Designing a minibinder against ribosomal silencing factor RsfS

The target is ribosomal silencing factor RsfS from Flavobacteriales.

Target sequence: MNPITPPPTEALTQAIVEGLDSLKAHDIVSLDLRPLTHAIASTFVIASGTSRTQVEALARSVEATTTTTLNERPWGVHGLRGGEWVILDYSDVVVHIFHDESRAHYALEELWGDAPAQHHKAQENA

Starting binder sequence: DSEYVRRLIATATEVVRENPGKSHAELWELHLQRLEERGIDIENEPFIYLIFSIAKRVVEALAQ

Modelled complex:
Amino acid sequence: MNPITPPPTEALTQAIVEGLDSLKAHDIVSLDLRPLTHAIASTFVIASGTSRTQVEALARSVEATTTTTLNERPWGVHGLRGGEWVILDYSDVVVHIFHDESRAHYALEELWGDAPAQHHKAQENA
Amino acid sequence: DSEYVRRLIATATEVVRENPGKSHAELWELHLQRLEERGIDIENEPFIYLIFSIAKRVVEALAQ
């Protein structure tokens, strides 16, 4: 096995959620893809921002948080320019940060609707 | 829409299979270049990247 072991998926997911929560992303959901055939990752983390500027800031906050707490950086970041949908690809975990309208449009949660989902309380719901 | 996705998958599969030893970043760049050469829309980068990632993982799994 590889002598350098990345942190467990749960630890990486928690750091990602912390980065999202720190800038008040909403509707943070993680999908456990491991039971599904041909999954590209173990976990998707999906969250929303209300503006293109917030989506970009959320992506940077996630990267900063995973770097600071776990010394983990994404393989790639895609869509940052547009601010409507940003992917941070950590290999085993893939983060999707959407502007609200884009999230409804692509409906990734429906595409993997059979995946177990966890809704994170990143901010107060009431 | 399913035809577009089919073209994205086919192109990514070809690129990955034809370029063994290339890095993830190199394969991604080659994929975008080939999509442009074929006149396939590349505006929605995160969507294209997601499909590329799926196809690449499948090709790599089958090559074992």

All structures and binding outcomes here are computed predictions, and none comes from an assay.

1. What E45R with R57P does, basically, is sharply reduce predicted binding. In the starting binder, our template, Glu45 grazes target His78 and Gly79, while Arg57 rests against target Ile40 and hydrogen-bonds to its backbone. The variant has no reliable pose. Proline cannot make that bond and may distort helix 3, though either mutation could be responsible.

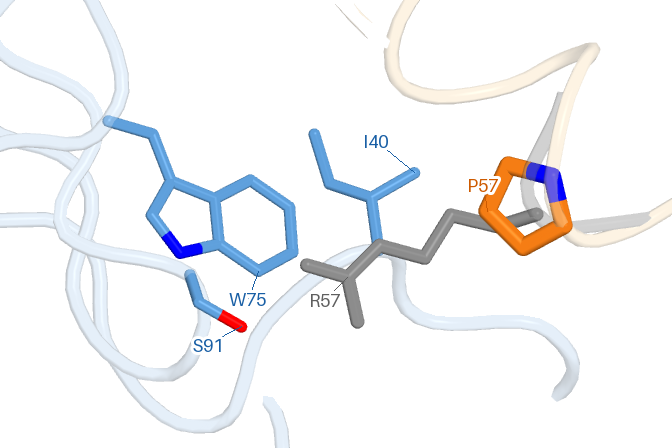
R57P overlaid on the template's pose, with the old side chain gray, the new one orange, and target Ile40, Trp75 and Ser91 blue. The close-ups each come from a single predicted structure, whose polar contacts are dashed; the text counts only contacts that most of the models share.

2. Flag on L50W with I54W: a predicted affinity loss. On the binder's helix 3, Leu50 nestles against target Trp85, Leu108 and Trp112, and binder Ile54 meets target Ile40. Two tryptophans may be too bulky for this hydrophobic surface, but their placement is uncertain.

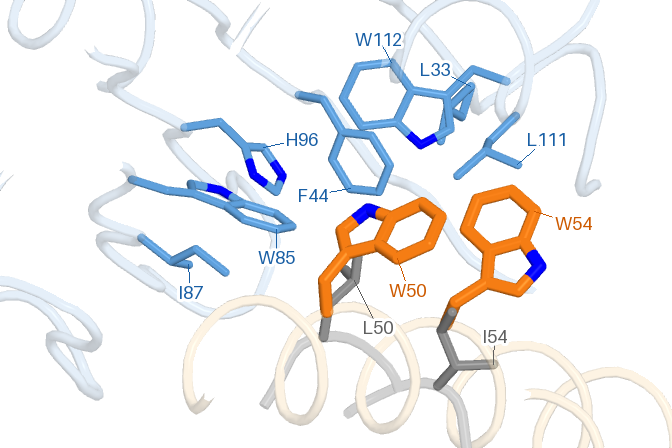
L50W and I54W, with target Phe44, Trp85, Ile87 and Trp112.

3. The predicted effect of E45R with F47I on binding is strongly negative. Binder Phe47 lies against target Trp85, an aromatic pairing that isoleucine may replace poorly. No dependable pose emerges, and the charge reversal at binder position 45 could matter too.

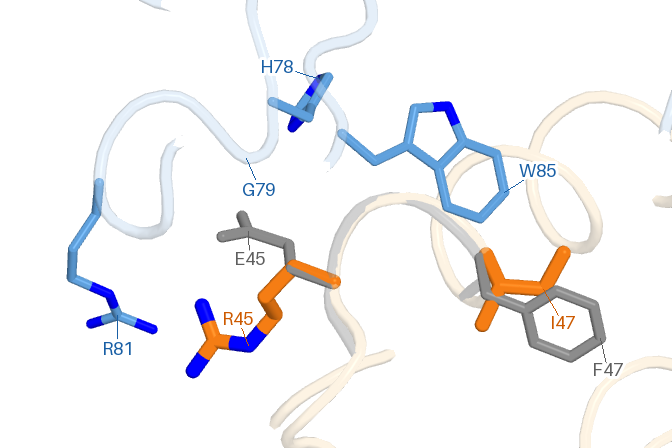
F47I and E45R on the template's pose, with target His78, Gly79, Arg81 and Trp85.

4. The Y49N plus L50F variant is one to drop: it is predicted to bind far worse, with no settled pose. Binder Tyr49 touches target His78 and Ile87 and hydrogen-bonds to target Asp89. Asparagine is probably too short for both jobs, and phenylalanine may crowd the space that leucine fills.

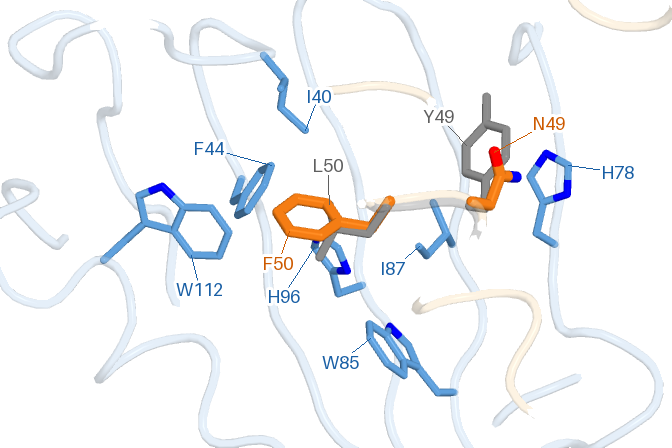
L50F and Y49N on the template's pose, with target His78, Trp85, Ile87 and Trp112.

5. Try E45T with Y49E, and binding drops steeply, per model. The new contacts cannot be trusted, but glutamate at binder position 49 removes the ring and would put a negative charge near target Asp89, plausibly trading a hydrogen bond for repulsion.

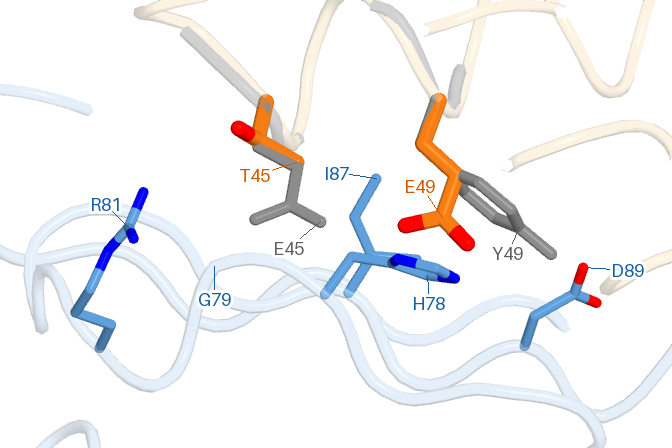
Y49E and E45T on the template's pose, with target His78, Ile87 and Asp89.

6. What D1S with H24N does, basically, is boost predicted binding. Binder position 1 has no stable target contact before or after. On helix 2, binder His24 leans on target Trp75, whereas Asn24 makes no lasting contact in this model. The contacts don't explain the gain. Both mutations join the template.

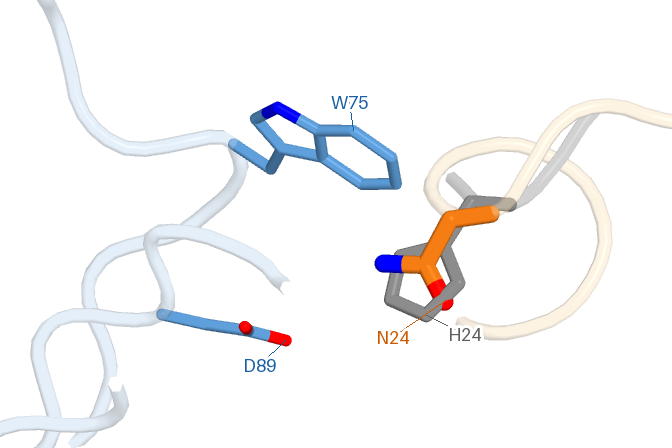
H24N, with target Trp75 and Asp89.

7. Flag on N44Q with I54R: a predicted affinity loss. The binder's loop residue Asn44 hydrogen-bonds to target Tyr106; glutamine bonds to that residue's backbone and touches target Trp85. Binder Arg54 trades isoleucine's packing for a salt bridge to target Asp89 and backbone hydrogen bonds with target Ile40 and Ser91. These come in a different pose, so they don't simply add to the old interface.

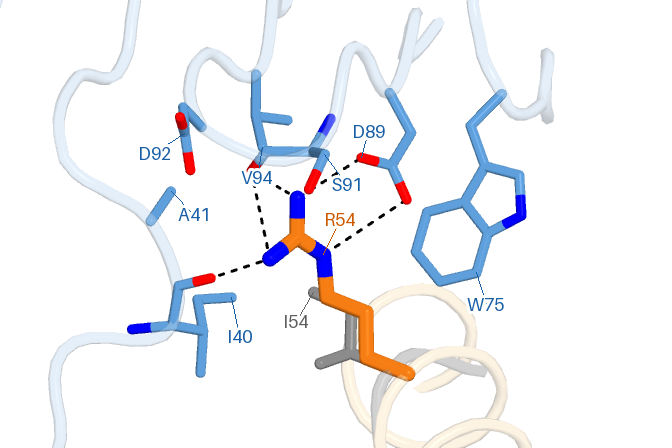
I54R, with the old binder overlaid on the new pose, and target Ile40, Asp89 and Ser91.

8. The predicted effect of I42T with S53R on binding is strongly positive. Binder Ser53 has no steady partner, but arginine reaches from helix 3 to form a salt bridge with target Asp89 and a hydrogen bond to the backbone of target Ile40. Binder Phe47, Leu50 and Arg57 pick up contacts with target Tyr106, Trp112 and His38, respectively. Binder Ile54 leaves target Ile40, and binder Arg57 loses a backbone bond to target Ser91. Since binder position 42 makes no steady contact either way, S53R is the likelier cause, though it is not tested alone. Both mutations join the template.

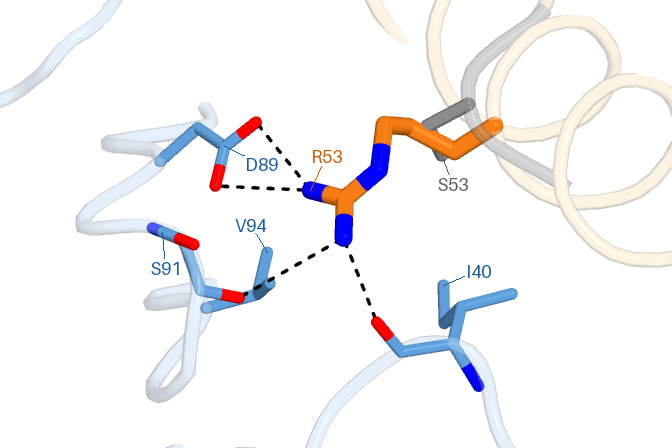
S53R, with target Ile40, Asp89, Ser91 and Val94.

9. The N44L plus R57E variant is a discard, with far weaker predicted binding. Binder Leu44 touches target Tyr106 but cannot keep the side-chain hydrogen bond. Binder Arg57 lies along the target's His38, Ala39 and Ile40 loop, which glutamate hardly reaches. Binder Phe47 and Ala61 also lose packing, suggesting that both ends of the interface loosen.

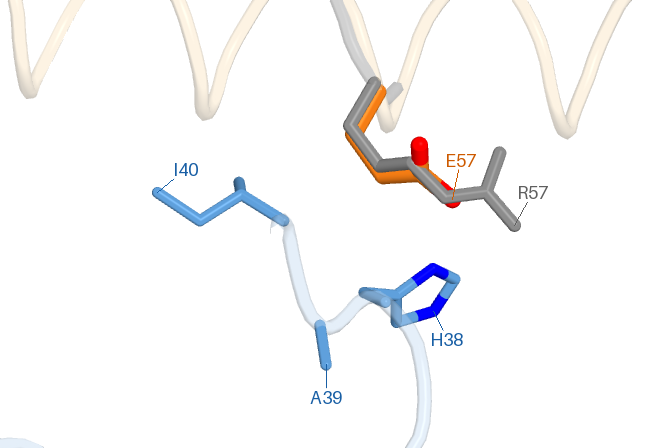
R57E, with target His38, Ala39 and Ile40.

10. Try W28L with L50I, and binding falls sharply, per model. Binder Trp28 rests on target His78, which the smaller leucine only brushes. Binder Ile50 meets target Ile40 instead of Trp85, Leu108 and Trp112, so side-chain shape probably matters as well as hydrophobicity. Binder Glu45 and Arg57 also lose their hydrogen bonds.

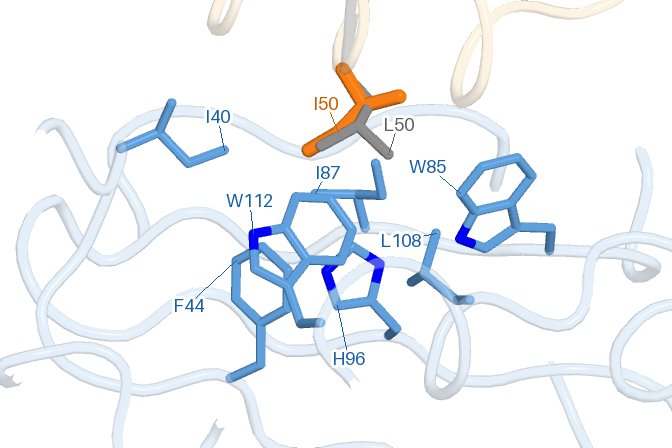
L50I, with target Ile40, Trp85, Leu108 and Trp112.

11. What P46L with A61L does, basically, is greatly reduce predicted binding, leaving no credible pose. Binder Pro46 fits against target Gly79, Trp85 and Ile87, and binder Ala61 against target His38. Both are compact, and leucine at either site may hold the surfaces apart.

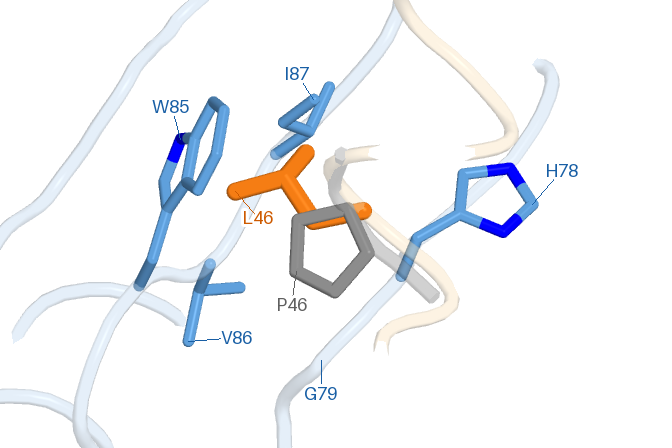
P46L on the template's pose, with target Gly79, Trp85 and Ile87.

12. Flag on E45S with P46M: a large predicted affinity loss. In this template, binder Glu45 hydrogen-bonds to target His78, which serine may not reach. Methionine replaces the rigid proline with a long, flexible chain. With no trustworthy pose, a poor fit at position 46 remains an inference.

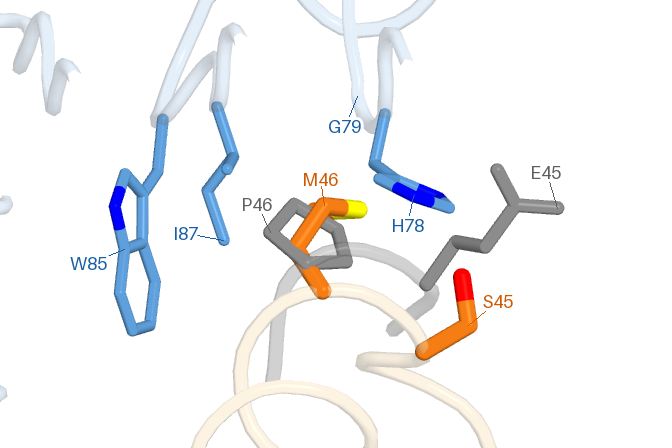
P46M and E45S, with target His78, Gly79, Trp85 and Ile87.

13. The predicted effect of R53E with I54K on binding is strongly negative. The binder cannot be placed reliably, but its Glu53 would face target Asp89 with a like charge in place of the salt bridge. Binder Ile54 contacts target Trp112 in the template, and lysine probably suits that nonpolar neighbor less well.

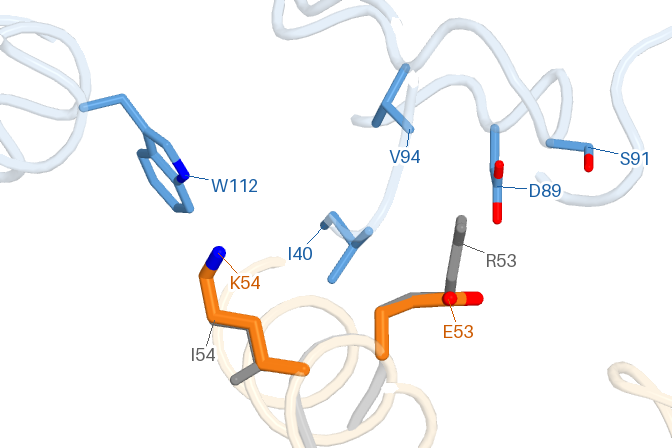
I54K and R53E on the template's pose, with target Ile40, Asp89 and Trp112.

14. The Y49H plus L50W variant is one to drop, with much weaker predicted binding and no clear pose. Histidine may not span target His78, Ile87 and Asp89 as tyrosine does, and tryptophan may again overfill the space at binder position 50.

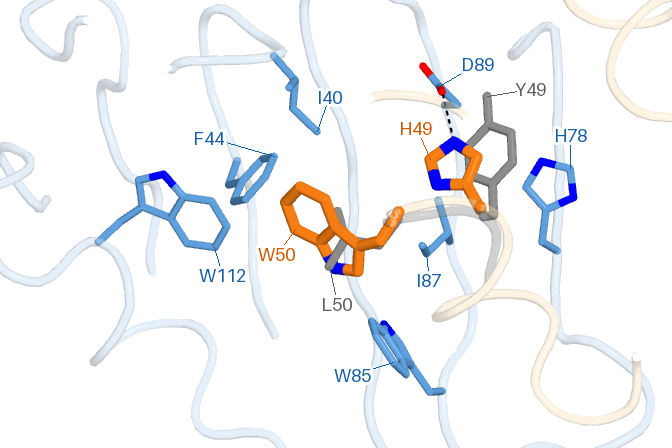
L50W and Y49H, with target His78, Trp85, Asp89 and Trp112.

15. Try E45D with R53Y, and binding drops heavily, per model. Binder Tyr53 lies against target Ile40, Asp89, Ser91 and Val94 and bonds to the Ser91 backbone, but offers no salt bridge. Binder Asp45 loses the bond to target His78. The pose shifts: binder Arg57 gains target Ser91 and Asp92, while binder Asn44 and Phe47 lose target Tyr106 and binder Pro46 loses target Gly79. The new contacts apparently don't compensate.

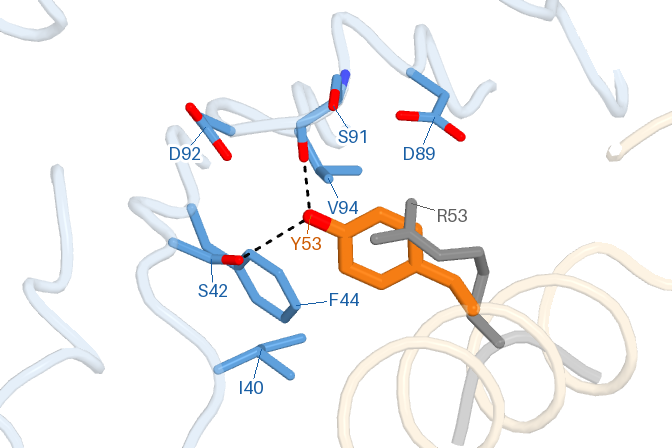
R53Y, with target Ile40, Asp89, Ser91 and Val94.

16. What N24F with R57H does, basically, is reduce predicted binding. Binder Asn24 touches target Trp75 in this template, while phenylalanine finds no steady partner. Binder His57 keeps target His38 and Ile40, bonding to the His38 backbone, but misses target Ala39. Binder Arg53 and Ile54 gain some packing, and binder Leu50 and Ala61 lose some. Keeping part of the loop contact may explain why the loss is milder than in the R57E variant.

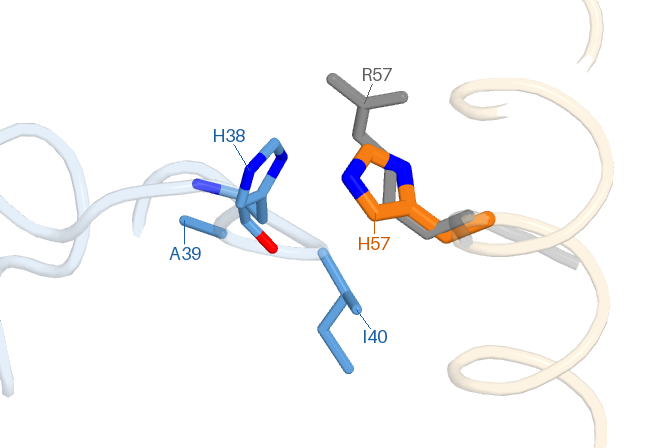
R57H, with target His38, Ala39 and Ile40.

17. Flag on Y49G with I54V: a large predicted affinity loss, with no convincing pose. Glycine removes the side chain that meets target His78, Ile87 and Asp89, and may destabilize the binder's helix 3. Valine may also fall short of target Trp112.

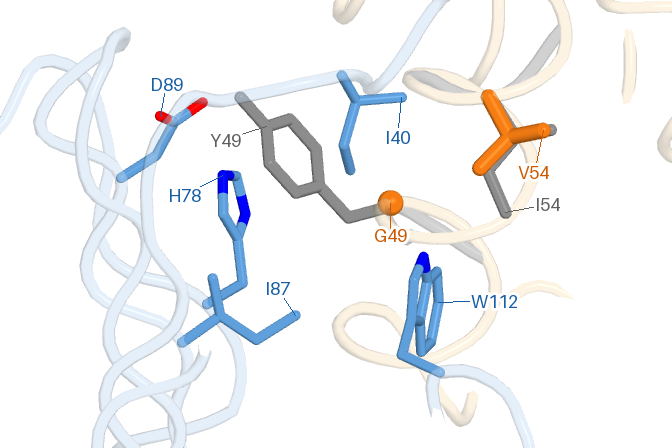
Y49G and I54V on the template's pose, with target His78, Ile87, Asp89 and Trp112.

The best design overall is variant 8, carrying D1S, H24N, I42T and S53R. It is predicted to bind far better than the start, with a confidently modelled interface.

Final binder sequence: SSEYVRRLIATATEVVRENPGKSNAELWELHLQRLEERGIDTENEPFIYLIFRIAKRVVEALAQ

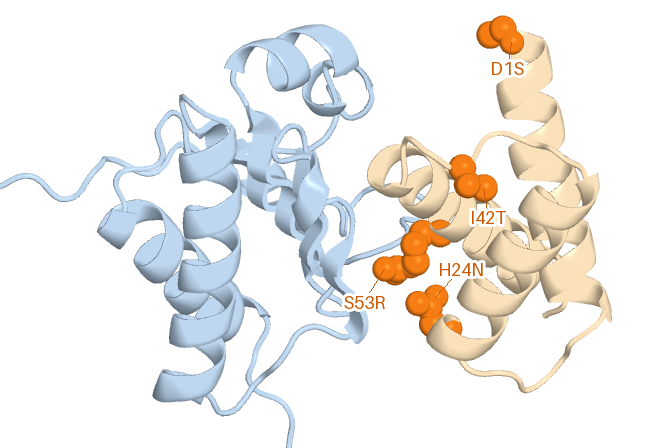
The final complex, with the target pale blue, the binder pale orange, and side chains that differ from the start as orange spheres.

The predictions favor a binder whose helix 3 carries a closely fitted hydrophobic center. That means compact Pro46, aromatic Phe47 and Leu50 around target Trp85, with nonpolar Ile54 against target Trp112. Beside this patch, target Asp89 takes a hydrogen bond from binder Tyr49 and a salt bridge from binder Arg53. The binder's long Arg57 and small Ala61 cover the target's His38 loop. At the edges, binder Asn44 hydrogen-bonds to target Tyr106, while the binder's broad Trp28 and polar Glu45 hold target His78.

They disfavor acidic residues at binder positions 49, 53 and 57, smaller residues at 49, longer ones at 46, aromatic or beta-branched ones at 50, and proline at 57. Extra contacts that come with a changed pose bring no predicted benefit here. Every variant changes two residues, so each single-position preference is an inference.